# Designing a minibinder against a PemK/MazF family toxin

The target was a type II toxin-antitoxin system PemK/MazF family toxin from Thomasclavelia ramosa.

Target sequence: MNIKRGEVYYINIENKTNHIQNGHRPYLIVSNNKCNEYSPTLLAVALTTKLKRLEMPTHVEINDLKVKSMALCEQIFTVSRDDICDENYMGTISNKTLHKINIALIESLGIID

Starting binder sequence: SEIDRRFDEIVKGLKDLLQLAKEEKFPGSEKAEKSIRNLINLAKSIHKGIQRDPEGELDPEAMLNYVKEKAEAKRAEVLEAIANN

Predicted structure:
């Protein structure tokens, strides 16, 4: 199975607190494609259909899927390749949107400053 | 609830399709069985996710339509393969 950065999958990630999104939801793959090809684990951010707090620099509106969504780039998860199959695929975001995701990830991780 | 009933119907339809694929033994039936099992697991996982979503992070109608479309597409694929066998 060939998983690519920018693809969205429905995944169950066990969630240990009420302040973190429930594990049963769509996730956007953000790990680089070399990692996605070879690693047993990938990096993903949670999606929600609640479009609240869009002014936050770590939130990115996604209009490229069948359902209008928002990526929560402050909520980055390690996911197992074993939890992903072709049937869980929900769509792929555009390169324009992925660029906004990159900016939001840089902000979330404090890479610049 | 109505959402619970609709998910149960999707899962029942997929389970019936799985049994049909096992019985008809067409070319690719083993791959189809695996895919149908994955769809059953997906439908159950989405249903559980909605039940455990007090904040409303998931849109139940959108998720229902998403899994229903996948189930319907798989059913059409399997029935076509059987008819052409």
């Amino acid at each position: 199975m060939n998983i690519k950065r920018g693809e969205v999958y429905y995944i169950n990630i066990e969630n240990k607190t009420n302040h973190i999104q429930n594990g049963h939801r769509p996730y956007l793959i953000v790990s680089n494609n070399k990692c996605n090809e070879y690693s047993p684990t990938l990096l993903a951010v949670a999606l929600t259909t609640k479009l609240k707090r869009l002014e936050m620099p770590t939130h990115v509106e996604i209009n490229d899927l069948k359902v209008k969504s928002m990526a929560l780039c402050e909520q980055i998860f390690t996911v197992s390749r074993d939890d992903i199959c072709d049937e869980n695929y929900m769509g792929t975001i555009s390169n324009k949107t992925l660029h906004k995701i990159n900016i939001a990830l840089i902000e979330s991780l404090g890479i610049i400053d | 609830s109505e959402i619970d009933r609709r998910f149960d119907e999707i899962v029942k339809g997929l389970k019936d399709l799985l049994q049909l694929a096992k019985e008809e033994k067409f070319p690719g039936s083993e791959k189809a069985e695996k895919s149908i099992r994955n769809l059953i697991n997906l439908a159950k996982s989405i249903h559980k996710g909605i039940q455990r979503d007090p904040e409303g992070e998931l849109d139940p109608e959108a998720m229902l339509n998403y899994v229903k479309e996948k189930a319907e597409a798989k059913r059409a694929e399997v029935l076509e393969a059987i008819a052409n066998n």

All structures and effects on binding described here were computed, and none was measured.

## Round 1: E57F

We begin in a loop of the binder, where Glu57 made main-chain hydrogen bonds to the target's Thr48 and Thr49 and lay against its Lys50. With phenylalanine here, the design underperformed in silico.

The ring rested on the target's Arg25 and Thr48, but the old contacts were gone. The new packing probably could not repay the lost hydrogen bonds.

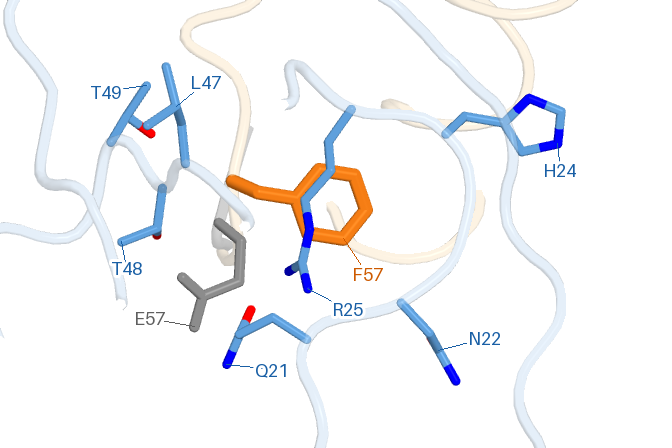
E57F near the target's Arg25, Thr48 and Thr49, with the old side chain in gray, the new in orange and target residues in blue. Throughout, dashed lines are the polar contacts of just the one model drawn; the description keeps to bonds found in a majority of the models.

## Round 2: L42A and E57Q

The binder's Leu42, on helix 2, packed against the target's Tyr10 and Asn88. It became alanine, while Glu57, the loop's link to target residues 48 to 50, became glutamine. The modelled interface deteriorated sharply.

Gln57 still bonded to the target's Thr49, but Ala42 no longer reached Tyr10, and the binder's Tyr66 and Lys70 each lost a hydrogen bond. A gap left by the leucine is a plausible cause, though neither mutation was tested alone.

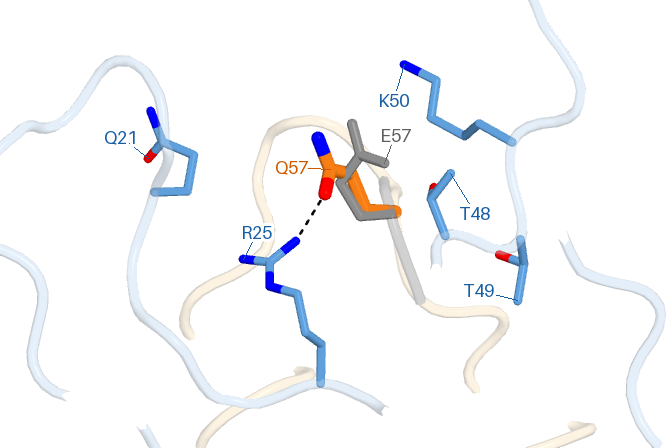
E57Q with the target's Thr48, Thr49 and Lys50.

## Round 3: K48A and E69H

Next came two charged binder residues: Lys48, which leaned on the target's His24, and Glu69, which formed a salt bridge with the target's Lys66. Replacing them with alanine and histidine was predicted to impair binding.

Both new residues only grazed their partners. Alanine is short and histidine has no negative charge, so either could have contributed.

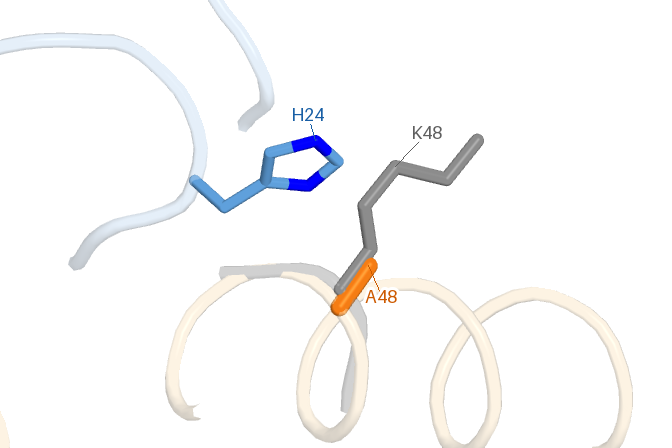
K48A beside the target's His24.

## Round 4: S35D and K70Q

The binder's Ser35 hydrogen-bonded to the target's Glu87. Its Lys70, on helix 3, packed against the same glutamate and bonded to the backbone of Glu87 and Tyr89. With aspartate at 35 and glutamine at 70, the design came out far behind in the prediction.

No reliable binding arrangement emerged. Adding a negative charge and removing a positive one, both beside a glutamate, probably made the electrostatics unfavorable.

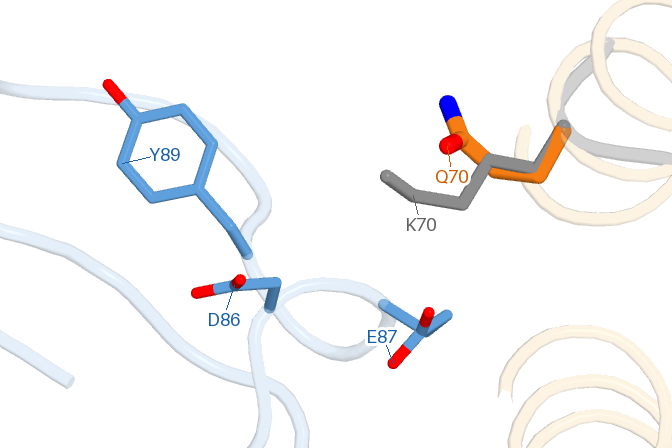
K70Q, overlaid on the template's pose, with the target's Asp86, Glu87 and Tyr89.

## Round 5: S35L

Here the binder's Ser35, with its hydrogen bond to the target's Glu87, was changed on its own to leucine. This was predicted to diminish binding severely.

The binder could not be placed with confidence. Neither leucine nor a charged aspartate can donate a side-chain hydrogen bond, which suggests that the small hydroxyl mattered.

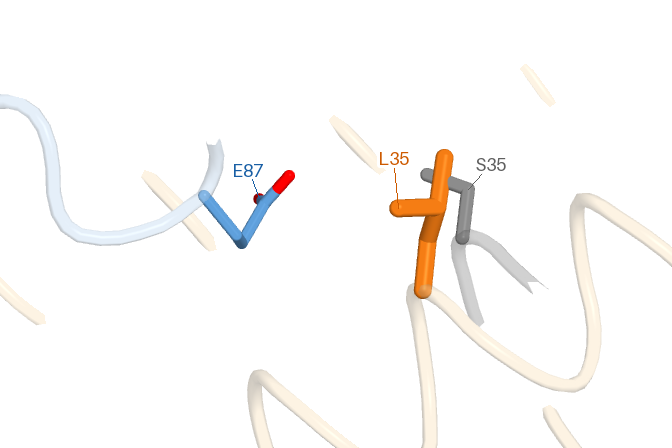
S35L beside the target's Glu87.

## Round 6: N38F and L39K

One helical turn along, the binder's Asn38 touched the target's Cys85 and hydrogen-bonded to Glu87, against which the binder's Leu39 also packed. They became phenylalanine and lysine. The variant underperformed badly in silico.

Its position on the target was uncertain. Lysine might look attractive near a glutamate, but the pair gave up both a hydrogen-bonding amide and a nonpolar support, and either loss may have been costly.

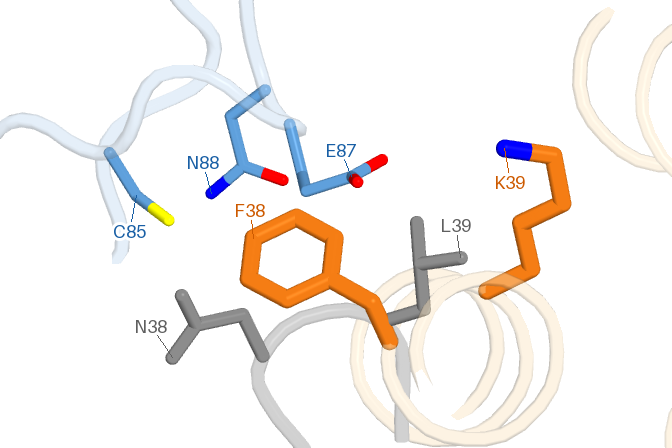
N38F and L39K with the target's Cys85, Glu87 and Asn88.

## Round 7: D59S

Back in the binder's loop, Asp59 rested against the target's Thr49. When it became serine, the modelled interface deteriorated greatly.

Ser59 made a main-chain hydrogen bond to Thr49, and the binder's Arg52 and Gly56 gained contacts. However, its Ser45 lost a bond to the target's Tyr10, and its Met63 left the target's Met90. Aspartate often stabilizes the start of a helix, so the change may have shifted helix 3.

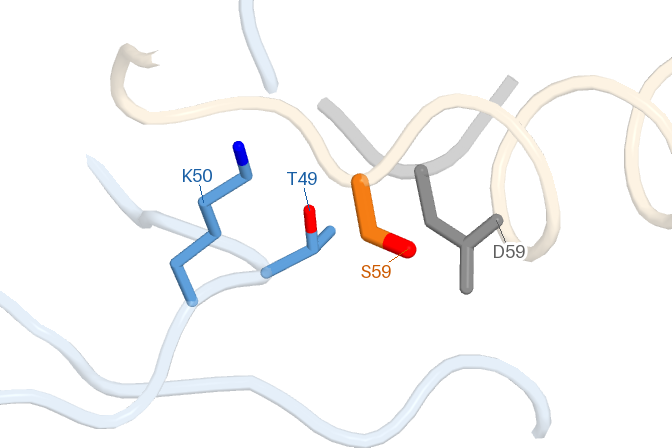
D59S with the target's Thr49 and Lys50.

## Round 8: L58M and E69Q

The binder's Leu58, which packed on the target's Arg25, became methionine. Its Glu69, the partner of the target's Lys66, became glutamine. Together they were predicted to impair binding heavily.

Met58 reached further, adding the target's Pro26 and Thr49. But the salt bridge vanished, and the binder's Ser35, Asn38 and Leu39 all lost their hold on the target's Glu87. As in round 3, the missing charge was a suspect, without being isolated.

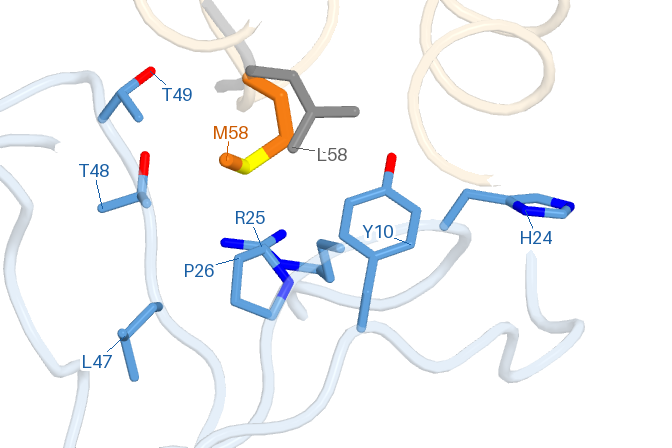
L58M among the target's Arg25, Pro26 and Thr49.

## Round 9: S45N and E57T

The binder's Ser45 hydrogen-bonded to the target's Tyr10 and His24, while its Glu57 held the target's Thr48, Thr49 and Lys50. They became asparagine and threonine. This pair came out ahead in the prediction and was carried forward in the new template.

Asn45 kept the main-chain bonds and packed against His24. Thr57 retained Thr49 and Lys50 and added a hydrogen bond to the target's Arg25. A short polar side chain may have suited this loop, although the credit belongs to the pair.

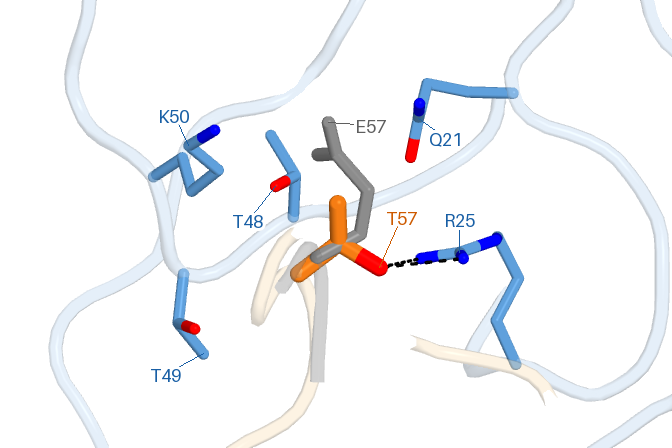
E57T with the target's Arg25, Thr49 and Lys50.

## Round 10: N38S and L39K

We return to the binder's Asn38 and Leu39, both in contact with the target's Glu87, now changed to serine and lysine. The design fell far behind the template in the prediction.

Once more there was no dependable pose. A small polar residue at 38 did not rescue the round 6 result, casting suspicion on the shared Lys39, though both variants also lacked the asparagine.

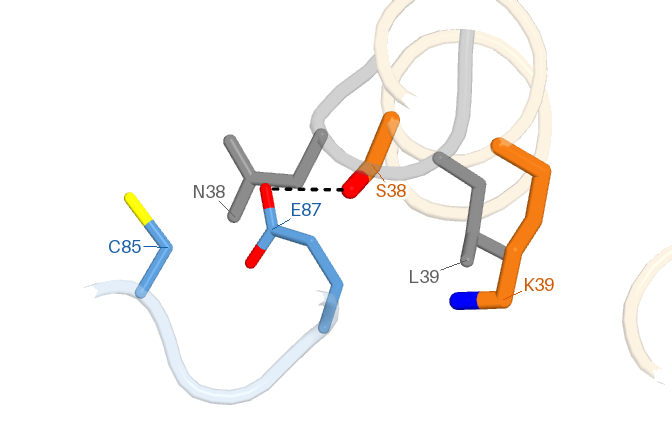
N38S and L39K beside the target's Cys85 and Glu87.

## Round 11: D53S

Asp53, in the binder's loop, only brushed the target's Arg25. Changing it to serine was predicted to diminish binding.

Serine was just as marginal, yet the binder's Glu55, Thr57 and Ala62 lost contacts with the target's Lys50, Arg25 and Val67, respectively. The aspartate may have worked indirectly, by shaping the loop.

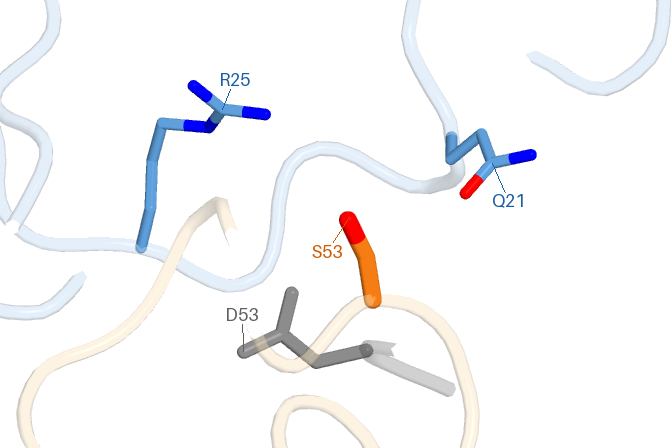
D53S near the target's Gln21 and Arg25.

## Round 12: L39A and R52V

The binder's Leu39, lying against the target's Glu87, became alanine, and its Arg52, in faint contact with the target's His24, became valine. In silico, the variant underperformed by a wide margin.

No trustworthy complex was obtained. Lost packing at 39 would fit the earlier rounds, but removing the arginine could also have mattered.

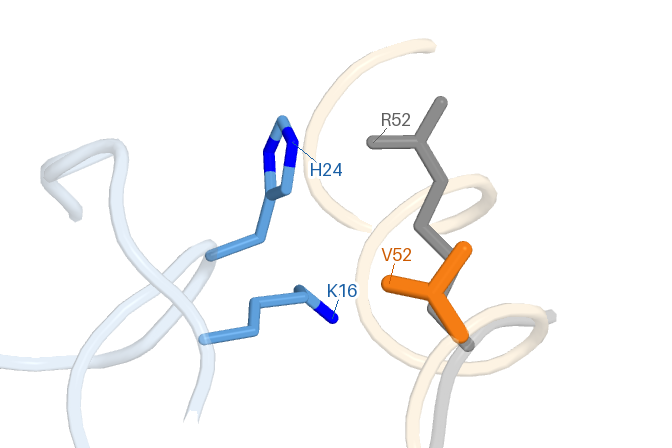
R52V near the target's Lys16 and His24.

## Round 13: L39K and L58R

Two binder leucines took on positive charges: Leu39, beside the target's Glu87, and Leu58, against the target's Arg25. The pair was predicted to impair binding drastically.

The model found no convincing placement. Lys39 was again present, and Arg58 would probably have faced a like charge in Arg25.

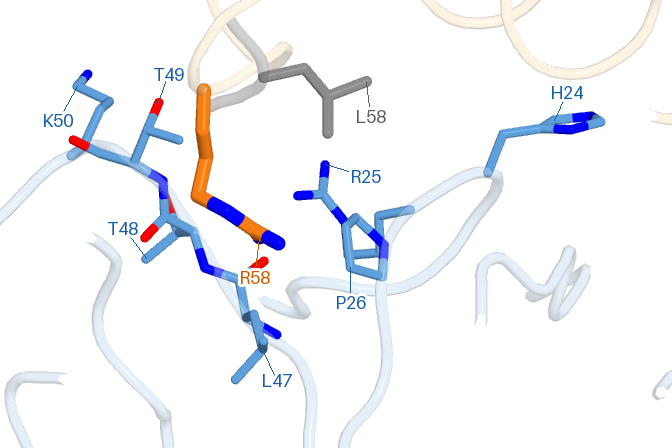
L58R, overlaid on the template's pose, with the target's Arg25, Pro26 and Thr49.

## Round 14: L39M and L58A

The same binder leucines, partners of the target's Glu87 and Arg25, now became methionine and alanine. The modelled interface deteriorated markedly.

Met39 still packed on Glu87, but Ala58 lost Arg25 and made only a main-chain bond to the target's Thr49. The binder's Asn45, Thr57 and Lys70 each lost a hydrogen bond. This hinted that position 58 needed bulk, although the methionine could share the blame.

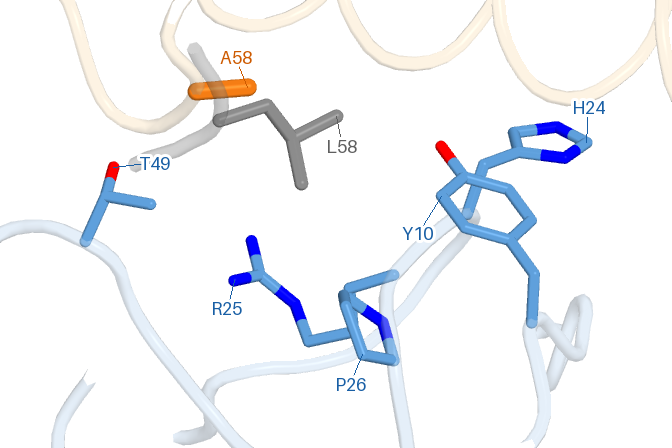
L58A with the target's Arg25, Pro26 and Thr49.

## Round 15: K70L

The binder's Lys70 bonded to the target's backbone at Glu87 and Tyr89. With leucine as the sole mutation, the design came out far behind in the prediction.

It had no credible docked arrangement. Like glutamine in round 4, leucine lacks the long reach and charged amino group that probably anchored helix 3 to those backbone oxygens.

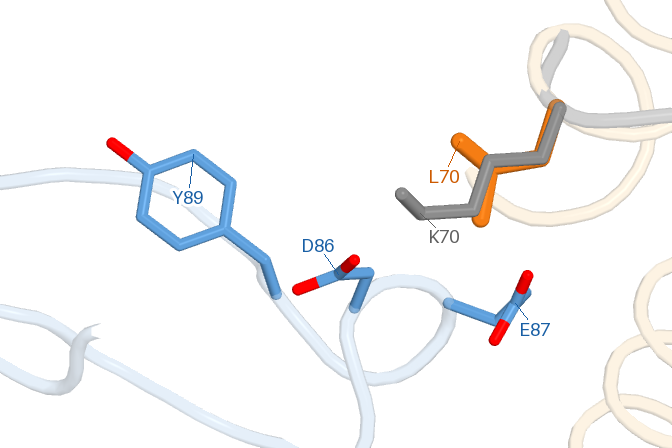
K70L, overlaid on the template's pose, with the target's Asp86, Glu87 and Tyr89.

## Round 16: I46K

Ile46, on the binder's helix 2, packed against the target's Tyr10. A lysine here was predicted to diminish binding greatly.

The resulting pose was unreliable. Forcing a charge into this largely nonpolar patch was the likely problem.

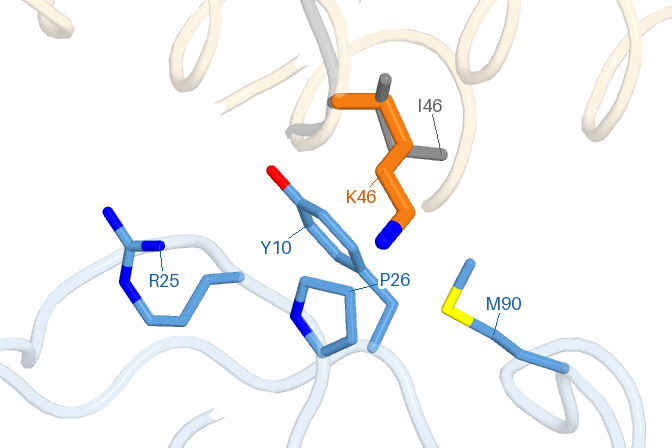
I46K, overlaid on the template's pose, with the target's Tyr10, Pro26 and Met90.

## Round 17: E55G

The binder's Glu55 used its main chain to hydrogen-bond to the target's Lys50. The glycine variant strongly underperformed in silico.

Gly55 hardly met Lys50. The binder's Asp59 gained a bond to the target's Thr49, but its Met63 came away from the target's Met90. Glycine's flexibility may have loosened the loop, and a negative charge near the lysine was lost too.

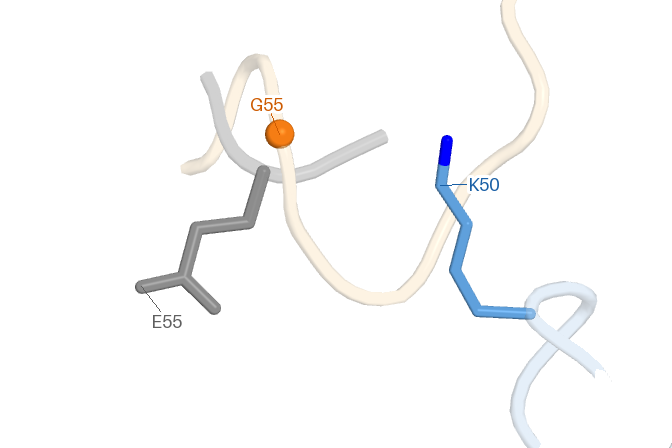
E55G beside the target's Lys50.

## Round 18: I46V

The binder's Ile46, on the target's Tyr10, was shortened by one carbon to valine. This was predicted to boost binding, and the variant became the template.

Val46 still packed on Tyr10. The binder's Tyr66 now reached that ring too, while giving up its bond to the backbone of the target's Tyr89. Unlike lysine, valine kept the patch nonpolar, and its smaller size may have let the surfaces settle closer.

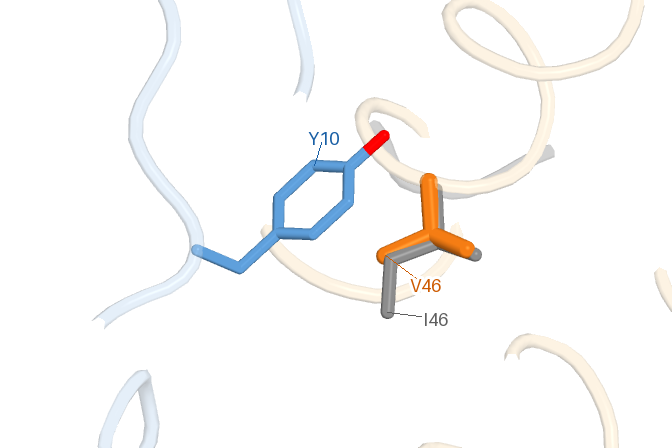
I46V against the target's Tyr10.

## Round 19: L58M and Y66F

The binder's Leu58, against the target's Arg25, became methionine. Its Tyr66, which packed on the target's Tyr10 and Met90 and bonded to the backbone of Asn88, became phenylalanine. The modelled interface improved, and both mutations were kept.

Met58 spread across the target's Arg25, Pro26, Thr48 and Thr49, and the binder's Asp59 gained contacts with Thr49. Phe66 preserved the ring's packing without the hydroxyl, while the binder's Asn45, Thr57 and Lys70 each shed a contact. Broader packing may have outweighed those losses. Methionine had also appeared in round 8, but with E69Q and on an earlier template, so its own contribution remained unresolved.

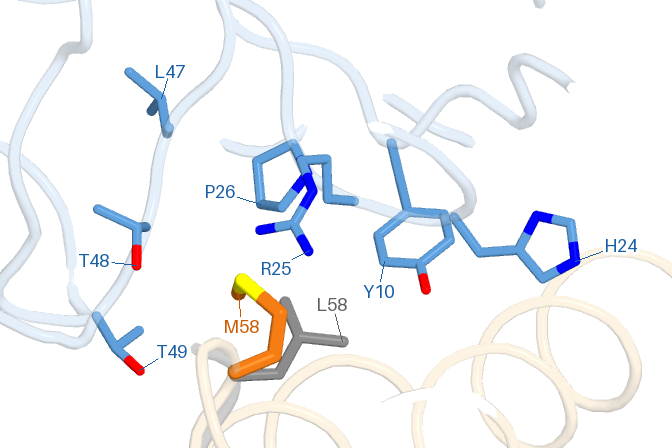
L58M with the target's Arg25, Pro26, Thr48 and Thr49.

## What this target wants from a binder

The best design carried S45N, I46V, E57T, L58M and Y66F. It far outperformed the starting design in silico, with a confidently predicted interface.

Final binder sequence: SEIDRRFDEIVKGLKDLLQLAKEEKFPGSEKAEKSIRNLINLAKNVHKGIQRDPEGTMDPEAMLNFVKEKAEAKRAEVLEAIANN

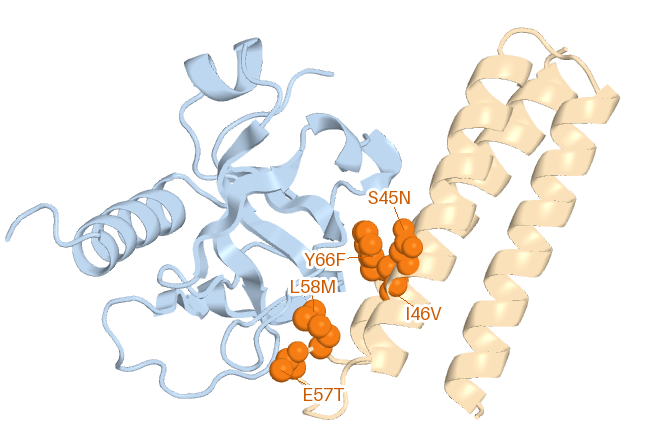
The whole final complex, with the target in pale blue, the binder in pale orange and side chains that differ from the start as orange spheres.

So what did the predictions favor? Around the target's Glu87, they favored hydrogen-bond donors at binder positions 35 and 38, leucine at 39, and lysine at 70, which bonded to the backbone of the target's Tyr89. Over the target's Tyr10, they favored nonpolar packing from the binder's Leu42, Val46, Met63 and Phe66, with valine preferred to isoleucine at 46.

In the binder's loop, the favored combination was a small polar Thr57 and a long nonpolar Met58 against the target's Arg25 and Thr49, with Asp53, Glu55 and Asp59 retained. Polar contacts completed the final model: the binder's Asn45 bonded to the target's Asn12, its Lys48 and Arg52 met the target's His24, and its Arg52 and Glu69 formed salt bridges with the target's Glu14 and Lys66.

The clearest things to avoid, on these predictions, were leucine at binder positions 35 or 70, lysine at 46, phenylalanine at 57, and serine or glycine in place of those loop acids. Replacing Leu39, shrinking Leu42 or Leu58, and neutralizing Glu69 were also disfavored, though only ever tested alongside other mutations.